Researcher: The target is bacterial NADH-quinone oxidoreductase subunit I: MEKESTTKTPPKIKGEVFIKKERCKGCGFCIQFCPSKVLAFSKEFNEKGYHFPEAVNPDACIGCNLCGLYCPDFAIFSVREKKSK

The starting nanobody, numbered sequentially along its chain, is: QVQLVETGGGLVQAGGSLRLSCVASGGSFSIDSMGWFRQAPGKERDFVAGIDWDEGRTYYQDSVKGRFTISRDNAKNTVYLQMNSLKPEDTAVYYCKALTRDYYDPYYYEQVWGRGTLVTVSS

Predicted complex (target, then binder):
């Protein structure tokens, strides 16, 4: 039985983002629409000459997969991680 | 609204040189990088060269290394492509591309493309 005696902090949903940089064509939708502001463009270019997202704030990811849903090139997705007790 | 305008295209004989320019203007934006792509008839648009705006780090497609040089003038929001030792296979429409960021929202990026300038390299 989990204790809830002293704090009002809700359970933290944690996710992880995965990036296939060479599929990316730099549309920026994943960055713009990430609710937790996890992503920014890398300063690097991929082989096709596009910047690709990288996780600059990975601890804020909640695994909602909006980045995957918005990506037209199937270059990014996220999943929820199971919390250890 | 950011706009990109390319200049410097034209007809040149093989072995010749051309210099392309691209000026970014309009709106409130910061430039993160600029670069050049090209598209030959019936082919996909291919990367040519890119330059990051702050540090000036350059990247080139292998087929143009040693022949093409990208450079920038930050004060003029302008990127250049010096094309030397031109070959007929360099014939294409050359497009300027910029990665820009909204001045007020650093999470709002935009890829901006120019209208293109035709480069024709004759034998």
């Amino acid at each position: 039985m989990e204790k809830e005696s002293t704090t009002k902090t809700p359970p933290k949903i944690k996710g992880e983002v995965f990036i296939k940089k060479e599929r990316c064509k730099g549309c920026g939708f994943c960055i713009q629409f990430c609710p937790s502001k996890v992503l920014a463009f890398s300063k690097e270019f991929n082989e096709k000459g596009y910047h690709f997202p990288e996780a600059v704030n990975p601890d804020a990811c909640i695994g909602c997969n909006l980045c995957g849903l918005y990506c037209p090139d199937f270059a990014i997705f996220s999943v929820r991680e199971k919390k250890s007790k | 609204q950011v706009q990109l305008v390319e200049t410097g295209g034209g007809l040149v004989q093989a072995g010749g040189s051309l210099r392309l320019s691209c000026v970014a203007s309009g709106g409130s934006f910061s430039i993160d990088s600029m670069g050049w792509f090209r598209q030959a008839p019936g082919k996909e648009r291919d990367f040519v060269a890119g330059i990051d705006w702050d540090e000036g780090r350059t990247y080139y497609q292998d087929s143009v290394k040693g022949r093409f040089t990208i450079s920038r003038d930050n004060a003029k929001n302008t990127v250049y492509l010096q094309m030397n030792s031109l070959k007929p296979e360099d014939t294409a429409v050359y497009y300027c591309k910029a990665l820009t960021r909204d001045y007020y929202d650093p999470y709002y990026y935009e890829q901006v493309w120019g209208r293109g300038t035709l480069v024709t390299v004759s034998s």

Modeller: All structures and outcomes here are computed predictions about the interface, not measurements.

Researcher: Does p.Asp32Glu + p.Arg57Pro + p.Gln111Phe strengthen binding? The binder's Asp32 has no steady contact, Arg57 grazes target Glu44, and Gln111 hydrogen-bonds to the backbone of target Lys25 and Gly26.

Modeller: No, predicted binding gets much weaker, with no reliable placement on the target. Phenylalanine cannot make those hydrogen bonds, and proline may strain CDR2, but this design cannot separate the causes.

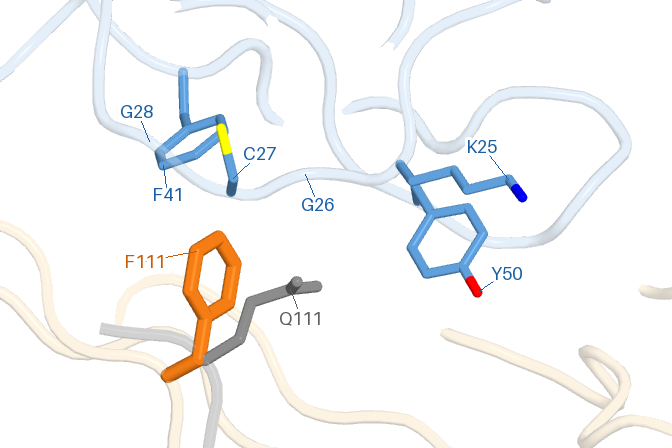
The p.Gln111Phe site, with the old side chain gray, the new one orange, and target residues including Lys25 and Gly26 blue. Each close-up shows one of several predicted models, with close polar atoms joined by dashes; a bond that most other predictions lack is treated as absent in the text.

Researcher: Is p.Gly50Val + p.Ile51Phe + p.Lys97Val worth synthesizing for tighter binding? The binder's Gly50 and Ile51 brush target Phe45, and Lys97 brushes target Gly49 and Tyr50.

Modeller: No, it is predicted to bind far worse, and its pose is uncertain. Such faint contacts explain little, though extra bulk in CDR2 might disturb the nanobody's own packing.

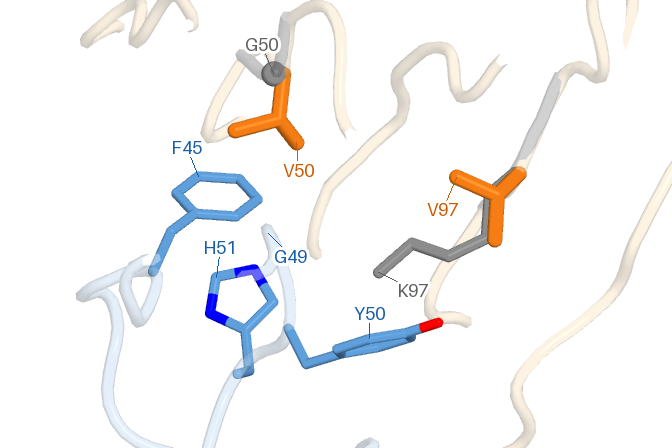
The replacements p.Gly50Val and p.Lys97Val, laid onto the earlier pose near target Phe45, Gly49 and Tyr50.

Researcher: Any binding penalty from p.Gln111Phe alone, at the CDR3 glutamine that bonds to target Lys25 and Gly26?

Modeller: Yes, a large predicted penalty, again without a dependable pose. This replacement is enough by itself, probably because a bulky nonpolar ring suits exposed backbone less well than an amide does.

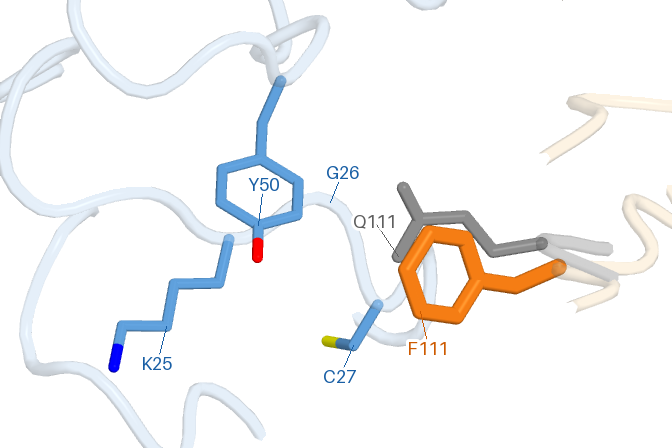
The replacement p.Gln111Phe, laid onto the earlier pose beside target Lys25, Gly26 and Tyr50.

Researcher: With p.Tyr108Asp + p.Tyr109Val + p.Gln111Asp, would the binder hold on more firmly? Besides Gln111's bonds, Tyr108 rests on target Gln32, while Tyr109 lies against target Ile31 and Phe41 and bonds to the latter's backbone.

Modeller: No, far less firmly in the prediction, which finds no convincing arrangement. Shortening three contacting CDR3 side chains together plausibly removes too much support. The starting sequence remains the working design.

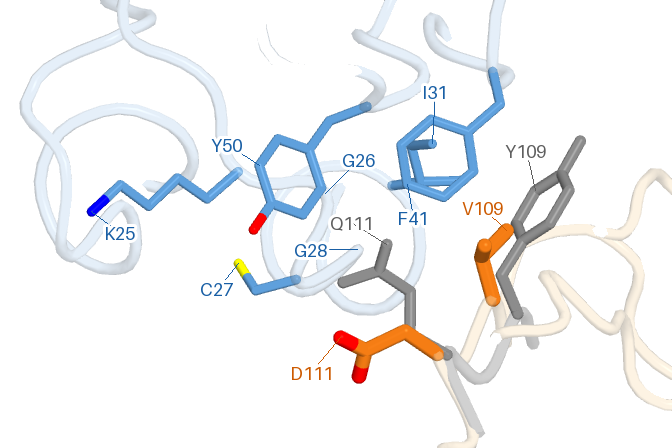
The replacements p.Tyr109Val and p.Gln111Asp, laid onto the earlier pose near target Lys25, Gly26, Ile31 and Phe41.

Researcher: Does p.Lys97Thr + p.Tyr107Asp + p.Tyr109Asn strengthen binding? The binder's Lys97 skims target Gly49 and Tyr50, Tyr107 leans on target Lys37, and Tyr109 engages target Ile31 and Phe41.

Modeller: Yes, it strengthens predicted binding, and all three replacements enter the working design. The pose shifts. Thr97 has no steady contact, Asp107 grazes target Ala40, and Asn109 keeps the packing and backbone bond with target Phe41. Salt bridges form from binder Asp32 to target Lys43 and from binder Glu44 to target Lys25.

Meanwhile, the binder's Ser33 stops packing against target His51, Tyr108 leaves target Gln32, and Gln111 loses its bond to target Lys25. The new charge pairs may outweigh those losses, but no single replacement can take the credit.

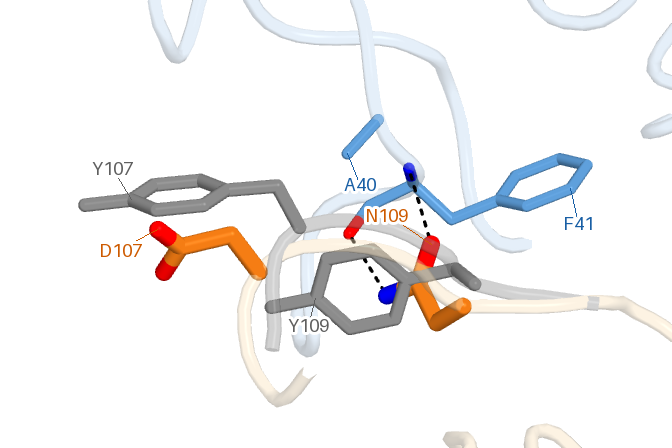
The replacements p.Tyr109Asn and p.Tyr107Asp near target Ala40 and Phe41, with the old binder laid onto the new pose.

Researcher: Is p.Asn109Leu worth making? The binder's Asn109 sits against target Phe41 and bonds to its backbone.

Modeller: No, it is expected to bind much worse, with no trustworthy pose. Leucine is similar in size but nonpolar, which suggests that the amide's polarity matters beside this target strand.

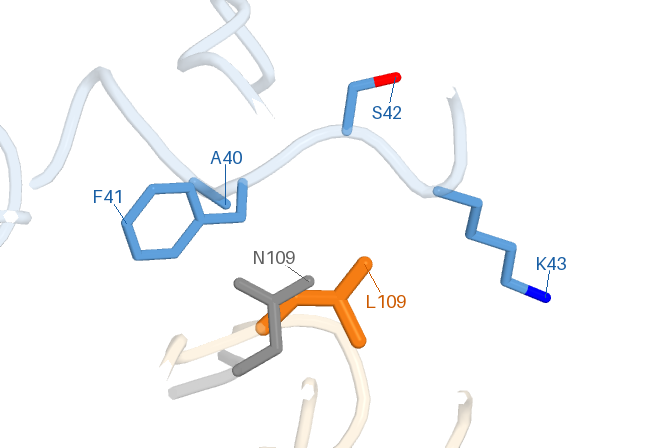
The replacement p.Asn109Leu beside target Ala40, Phe41 and Ser42.

Researcher: Any penalty from p.Tyr59Phe + p.Leu99Phe + p.Gln111Glu? The binder's Tyr59 contacts target Phe45, Leu99 nestles against target Phe41 and His51, and Gln111 now also touches Phe41.

Modeller: Yes, a heavy one in the model, which cannot place the binder with confidence. A lost hydroxyl, a larger ring and a new charge arrive together, and any could contribute.

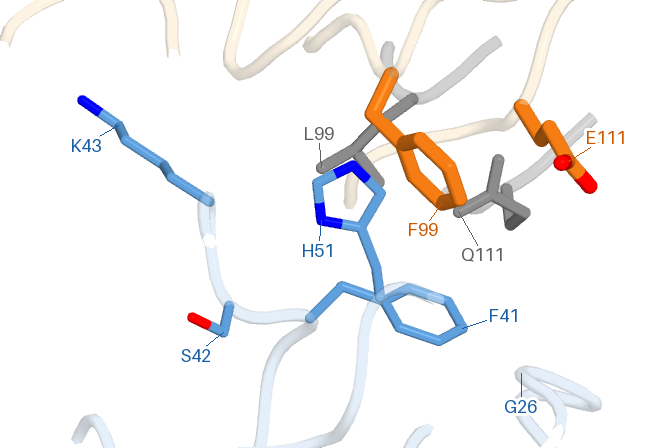
The replacements p.Leu99Phe and p.Gln111Glu near target Gly26, Phe41 and His51.

Researcher: Would p.Tyr108Met give a firmer hold? The binder's Tyr108 has no steady target contact in the working design.

Modeller: No, the predicted hold is less firm. Met108 only just reaches target Ile31, and the contacts don't explain the decline. The tyrosine might help shape CDR3.

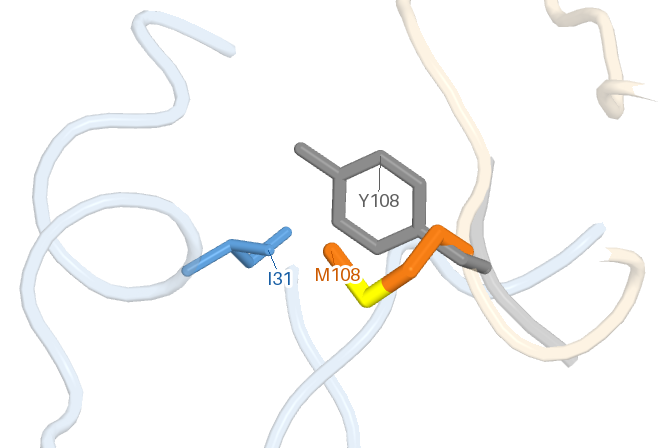
The replacement p.Tyr108Met near target Ile31.

Researcher: Does p.Ser33Ile + p.Tyr59Ile + p.Asp107Tyr strengthen binding? The binder's Ser33 and Tyr59 both touch target Phe45, Ser33 hydrogen-bonds to target His51, and Asp107 brushes target Ala40.

Modeller: No, computed binding is much weaker and the pose unresolved. Isoleucine lacks the hydroxyl that could bond to His51, a plausible cost, although the other replacements may share the blame.

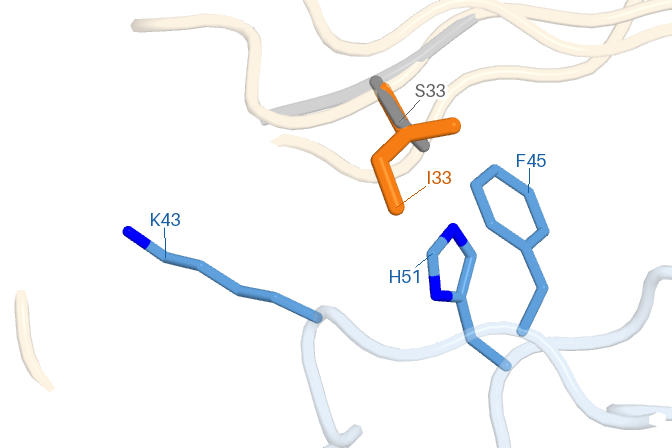
The replacement p.Ser33Ile, laid onto the earlier pose near target Lys43, Phe45 and His51.

Researcher: Is p.Asn109Ser worth synthesizing? It changes the binder residue that bonds to the backbone of target Phe41.

Modeller: No, it probably binds worse, going by the prediction. Ser109 makes only glancing contact with Phe41, without the hydrogen bond, and the salt bridge from binder Asp32 to target Lys43 disappears. Polarity alone seems insufficient, as serine may be too short.

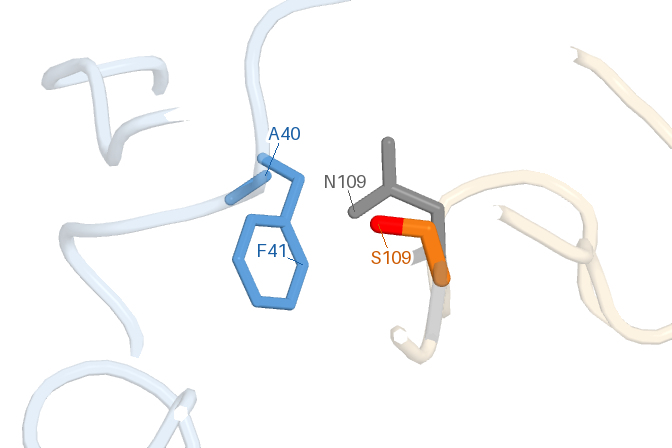
The replacement p.Asn109Ser beside target Ala40 and Phe41.

Researcher: Any penalty from p.Asn109Tyr, restoring the binder's original residue against target Phe41?

Modeller: Yes, a large predicted penalty, with no credible placement. Tyrosine bonded to Phe41 in the starting design, so its fit apparently depends on context. The shifted pose may leave too little room for the ring.

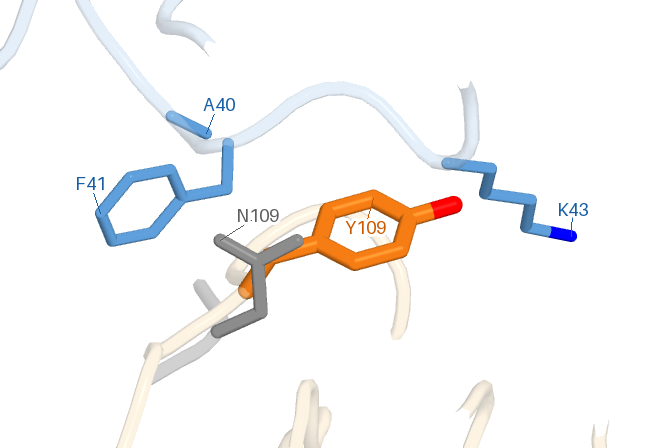
The replacement p.Asn109Tyr near target Ala40, Phe41 and Lys43.

Researcher: Would the binder grip more firmly with p.Leu99Met? Its Leu99 lies against target Phe41 and His51.

Modeller: No, the modelled grip is far weaker, and no pose is dependable. Both residues are hydrophobic, so leucine's compact, branched shape probably matters between these rings.

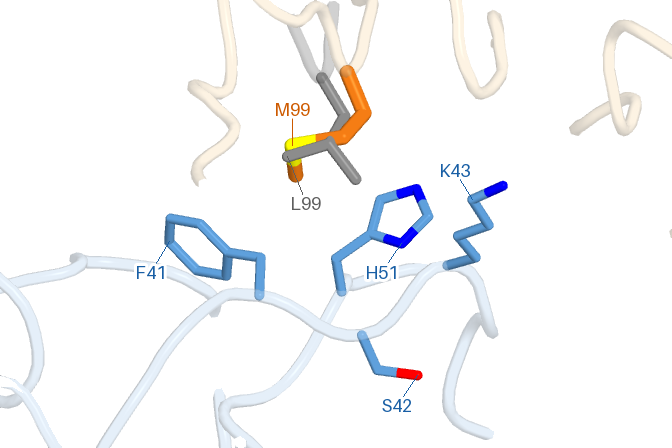
The replacement p.Leu99Met near target Phe41 and His51.

Researcher: Does p.Tyr59Asn strengthen binding? The binder's Tyr59, in CDR2, rests on target Phe45.

Modeller: No, predicted binding gets much weaker. Asn59 scarcely reaches Phe45, and a small polar amide is likely a poor substitute for a broad ring against that aromatic surface.

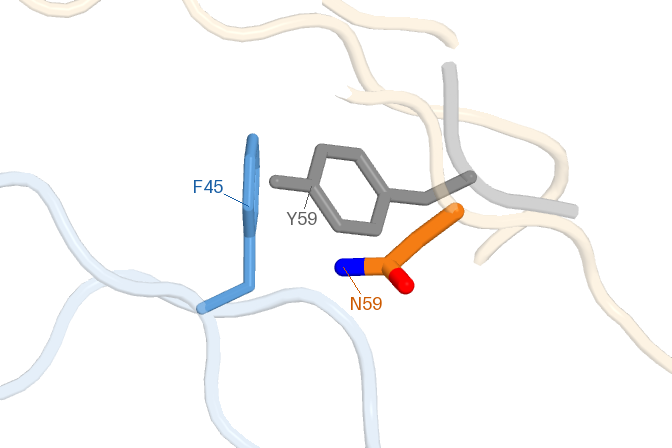
The replacement p.Tyr59Asn beside target Phe45.

Researcher: Is p.Ser33Thr worth making? The binder's Ser33, in CDR1, touches target Phe45 and hydrogen-bonds to target His51.

Modeller: Yes, likely worth it, as predicted binding improves. Thr33 keeps both interactions and also packs against His51. Its extra methyl group probably fills a little space while the hydroxyl still bonds. This replacement joins the working design.

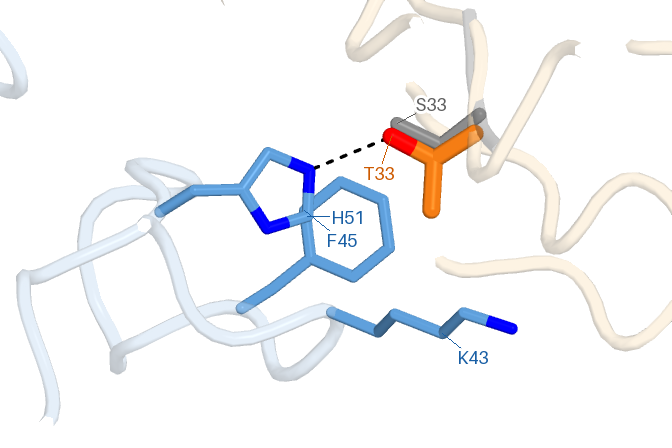
The replacement p.Ser33Thr near target Lys43, Phe45 and His51.

Researcher: Any penalty from p.Thr33Phe + p.Gly50Leu + p.Tyr108Asp? The binder's Thr33 engages target Phe45 and His51, and Gly50 grazes Phe45. Tyr108 now lies against target Lys37, Leu39 and Val56, bonding to the Lys37 backbone.

Modeller: Yes, a severe computed penalty, without a settled pose. Two larger side chains may crowd target Phe45, while aspartate gives up a broad packing surface. Their separate effects are unknown.

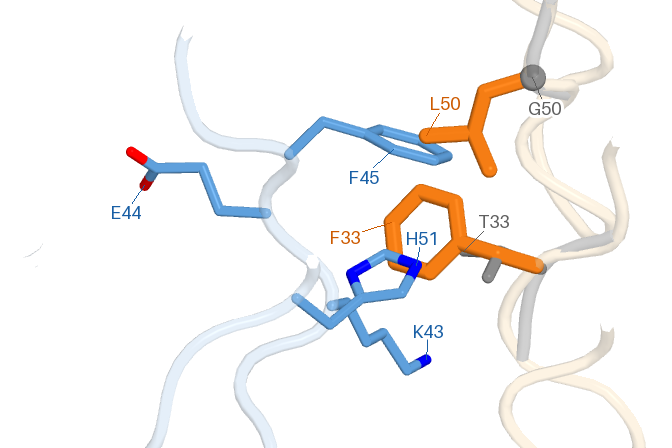
The replacements p.Thr33Phe and p.Gly50Leu, laid onto the earlier pose near target Phe45 and His51.

Researcher: Would p.Asp107Gly + p.Asn109Asp + p.Gln111Glu make the hold firmer? The binder's Asp107 skims target Ala40 and Val56, Asn109 bonds to target Phe41, and Gln111 also touches Phe41.

Modeller: No, it is predicted to be far less firm. Gly107 has no steady contact. Asp109 keeps its Phe41 interactions and adds target Ala40, while Glu111 touches target Phe41 and His51. However, binder Tyr108 loses target Lys37 and Leu39. Glycine may loosen the loop, or the new charges may be costly to bury.

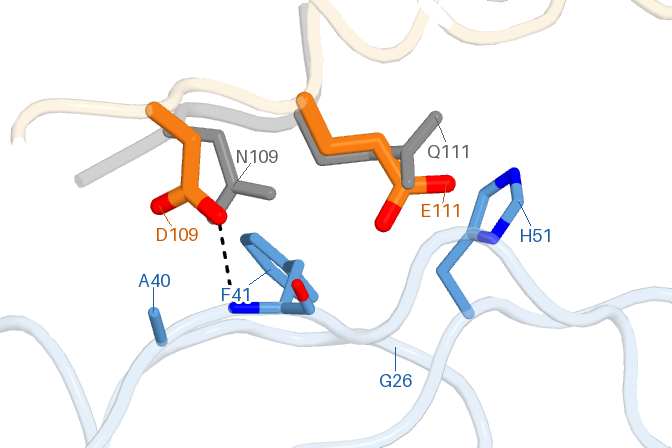
The replacements p.Asn109Asp and p.Gln111Glu near target Ala40, Phe41 and His51.

Researcher: Does p.Thr33Ser + p.Tyr59Arg + p.Tyr108Asp strengthen binding? The binder's Thr33 and Tyr59 flank target Phe45, Thr33 also engages target His51, and Tyr108 covers target Lys37, Leu39 and Val56.

Modeller: No, modelled binding gets much weaker. Arg59 still touches Phe45 and adds a bond to the backbone of target Asn46, but Ser33 keeps only its His51 hydrogen bond and Asp108 has no steady contact. The lost packing probably outweighs the added bond.

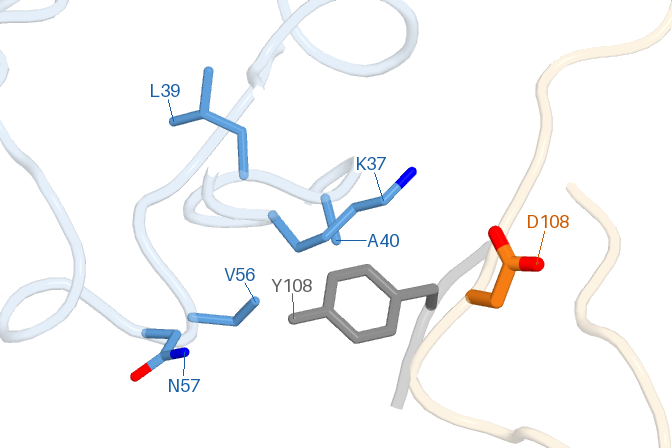
The replacement p.Tyr108Asp near target Lys37, Leu39 and Val56.

Researcher: Is p.Leu99Gln worth synthesizing? It changes the binder's leucine against target Phe41 and His51.

Modeller: No, it is expected to bind far worse, with no reliable pose. Glutamine is polar and, like methionine, lacks leucine's compact hydrocarbon branch, which again suggests a snug nonpolar fit.

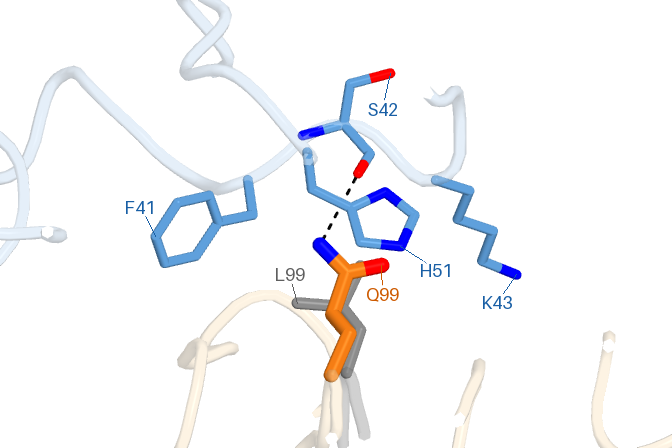
The replacement p.Leu99Gln near target Phe41 and His51.

Researcher: Which design is best overall?

Modeller: The one carrying p.Ser33Thr + p.Lys97Thr + p.Tyr107Asp + p.Tyr109Asn. It is predicted to bind far better than the start, with moderate confidence in its interface. Its sequence is: QVQLVETGGGLVQAGGSLRLSCVASGGSFSIDTMGWFRQAPGKERDFVAGIDWDEGRTYYQDSVKGRFTISRDNAKNTVYLQMNSLKPEDTAVYYCTALTRDYYDPDYNEQVWGRGTLVTVSS

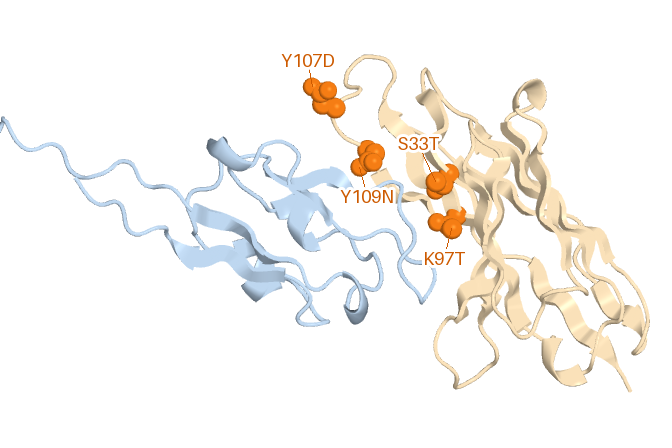
The final complex, with the target pale blue, the binder pale orange, and side chains that differ from the start as orange spheres.

Researcher: What does this target want from a binder?

Modeller: The predictions favor a close fit around target Phe41, Phe45 and His51. On the binder, that means a small hydroxyl-bearing residue at 33, preferably threonine, a tyrosine ring at 59, and branched, nonpolar leucine at 99. In this pose, asparagine at 109 suits the Phe41 backbone, with Gln111 alongside. Binder Tyr108 supplies a ring and a hydrogen bond at the patch formed by target Lys37, Leu39 and Val56.

Acidic binder residues Asp32 and Glu44 pair with target Lys43 and Lys25, respectively. The framework's Phe37 and Phe47 cover the target loop from Lys48 to Tyr50, and its Arg45 bonds to target Tyr50, although none of these framework residues is varied here.

The predictions argue against phenylalanine at binder position 111, methionine or glutamine at 99, asparagine at 59, methionine at 108, and leucine, serine or tyrosine at 109 in the final pose. Added bulk at 33 or 50 and new acidic residues at 108, 109 or 111 also look unfavorable, though that evidence comes only from combined replacements.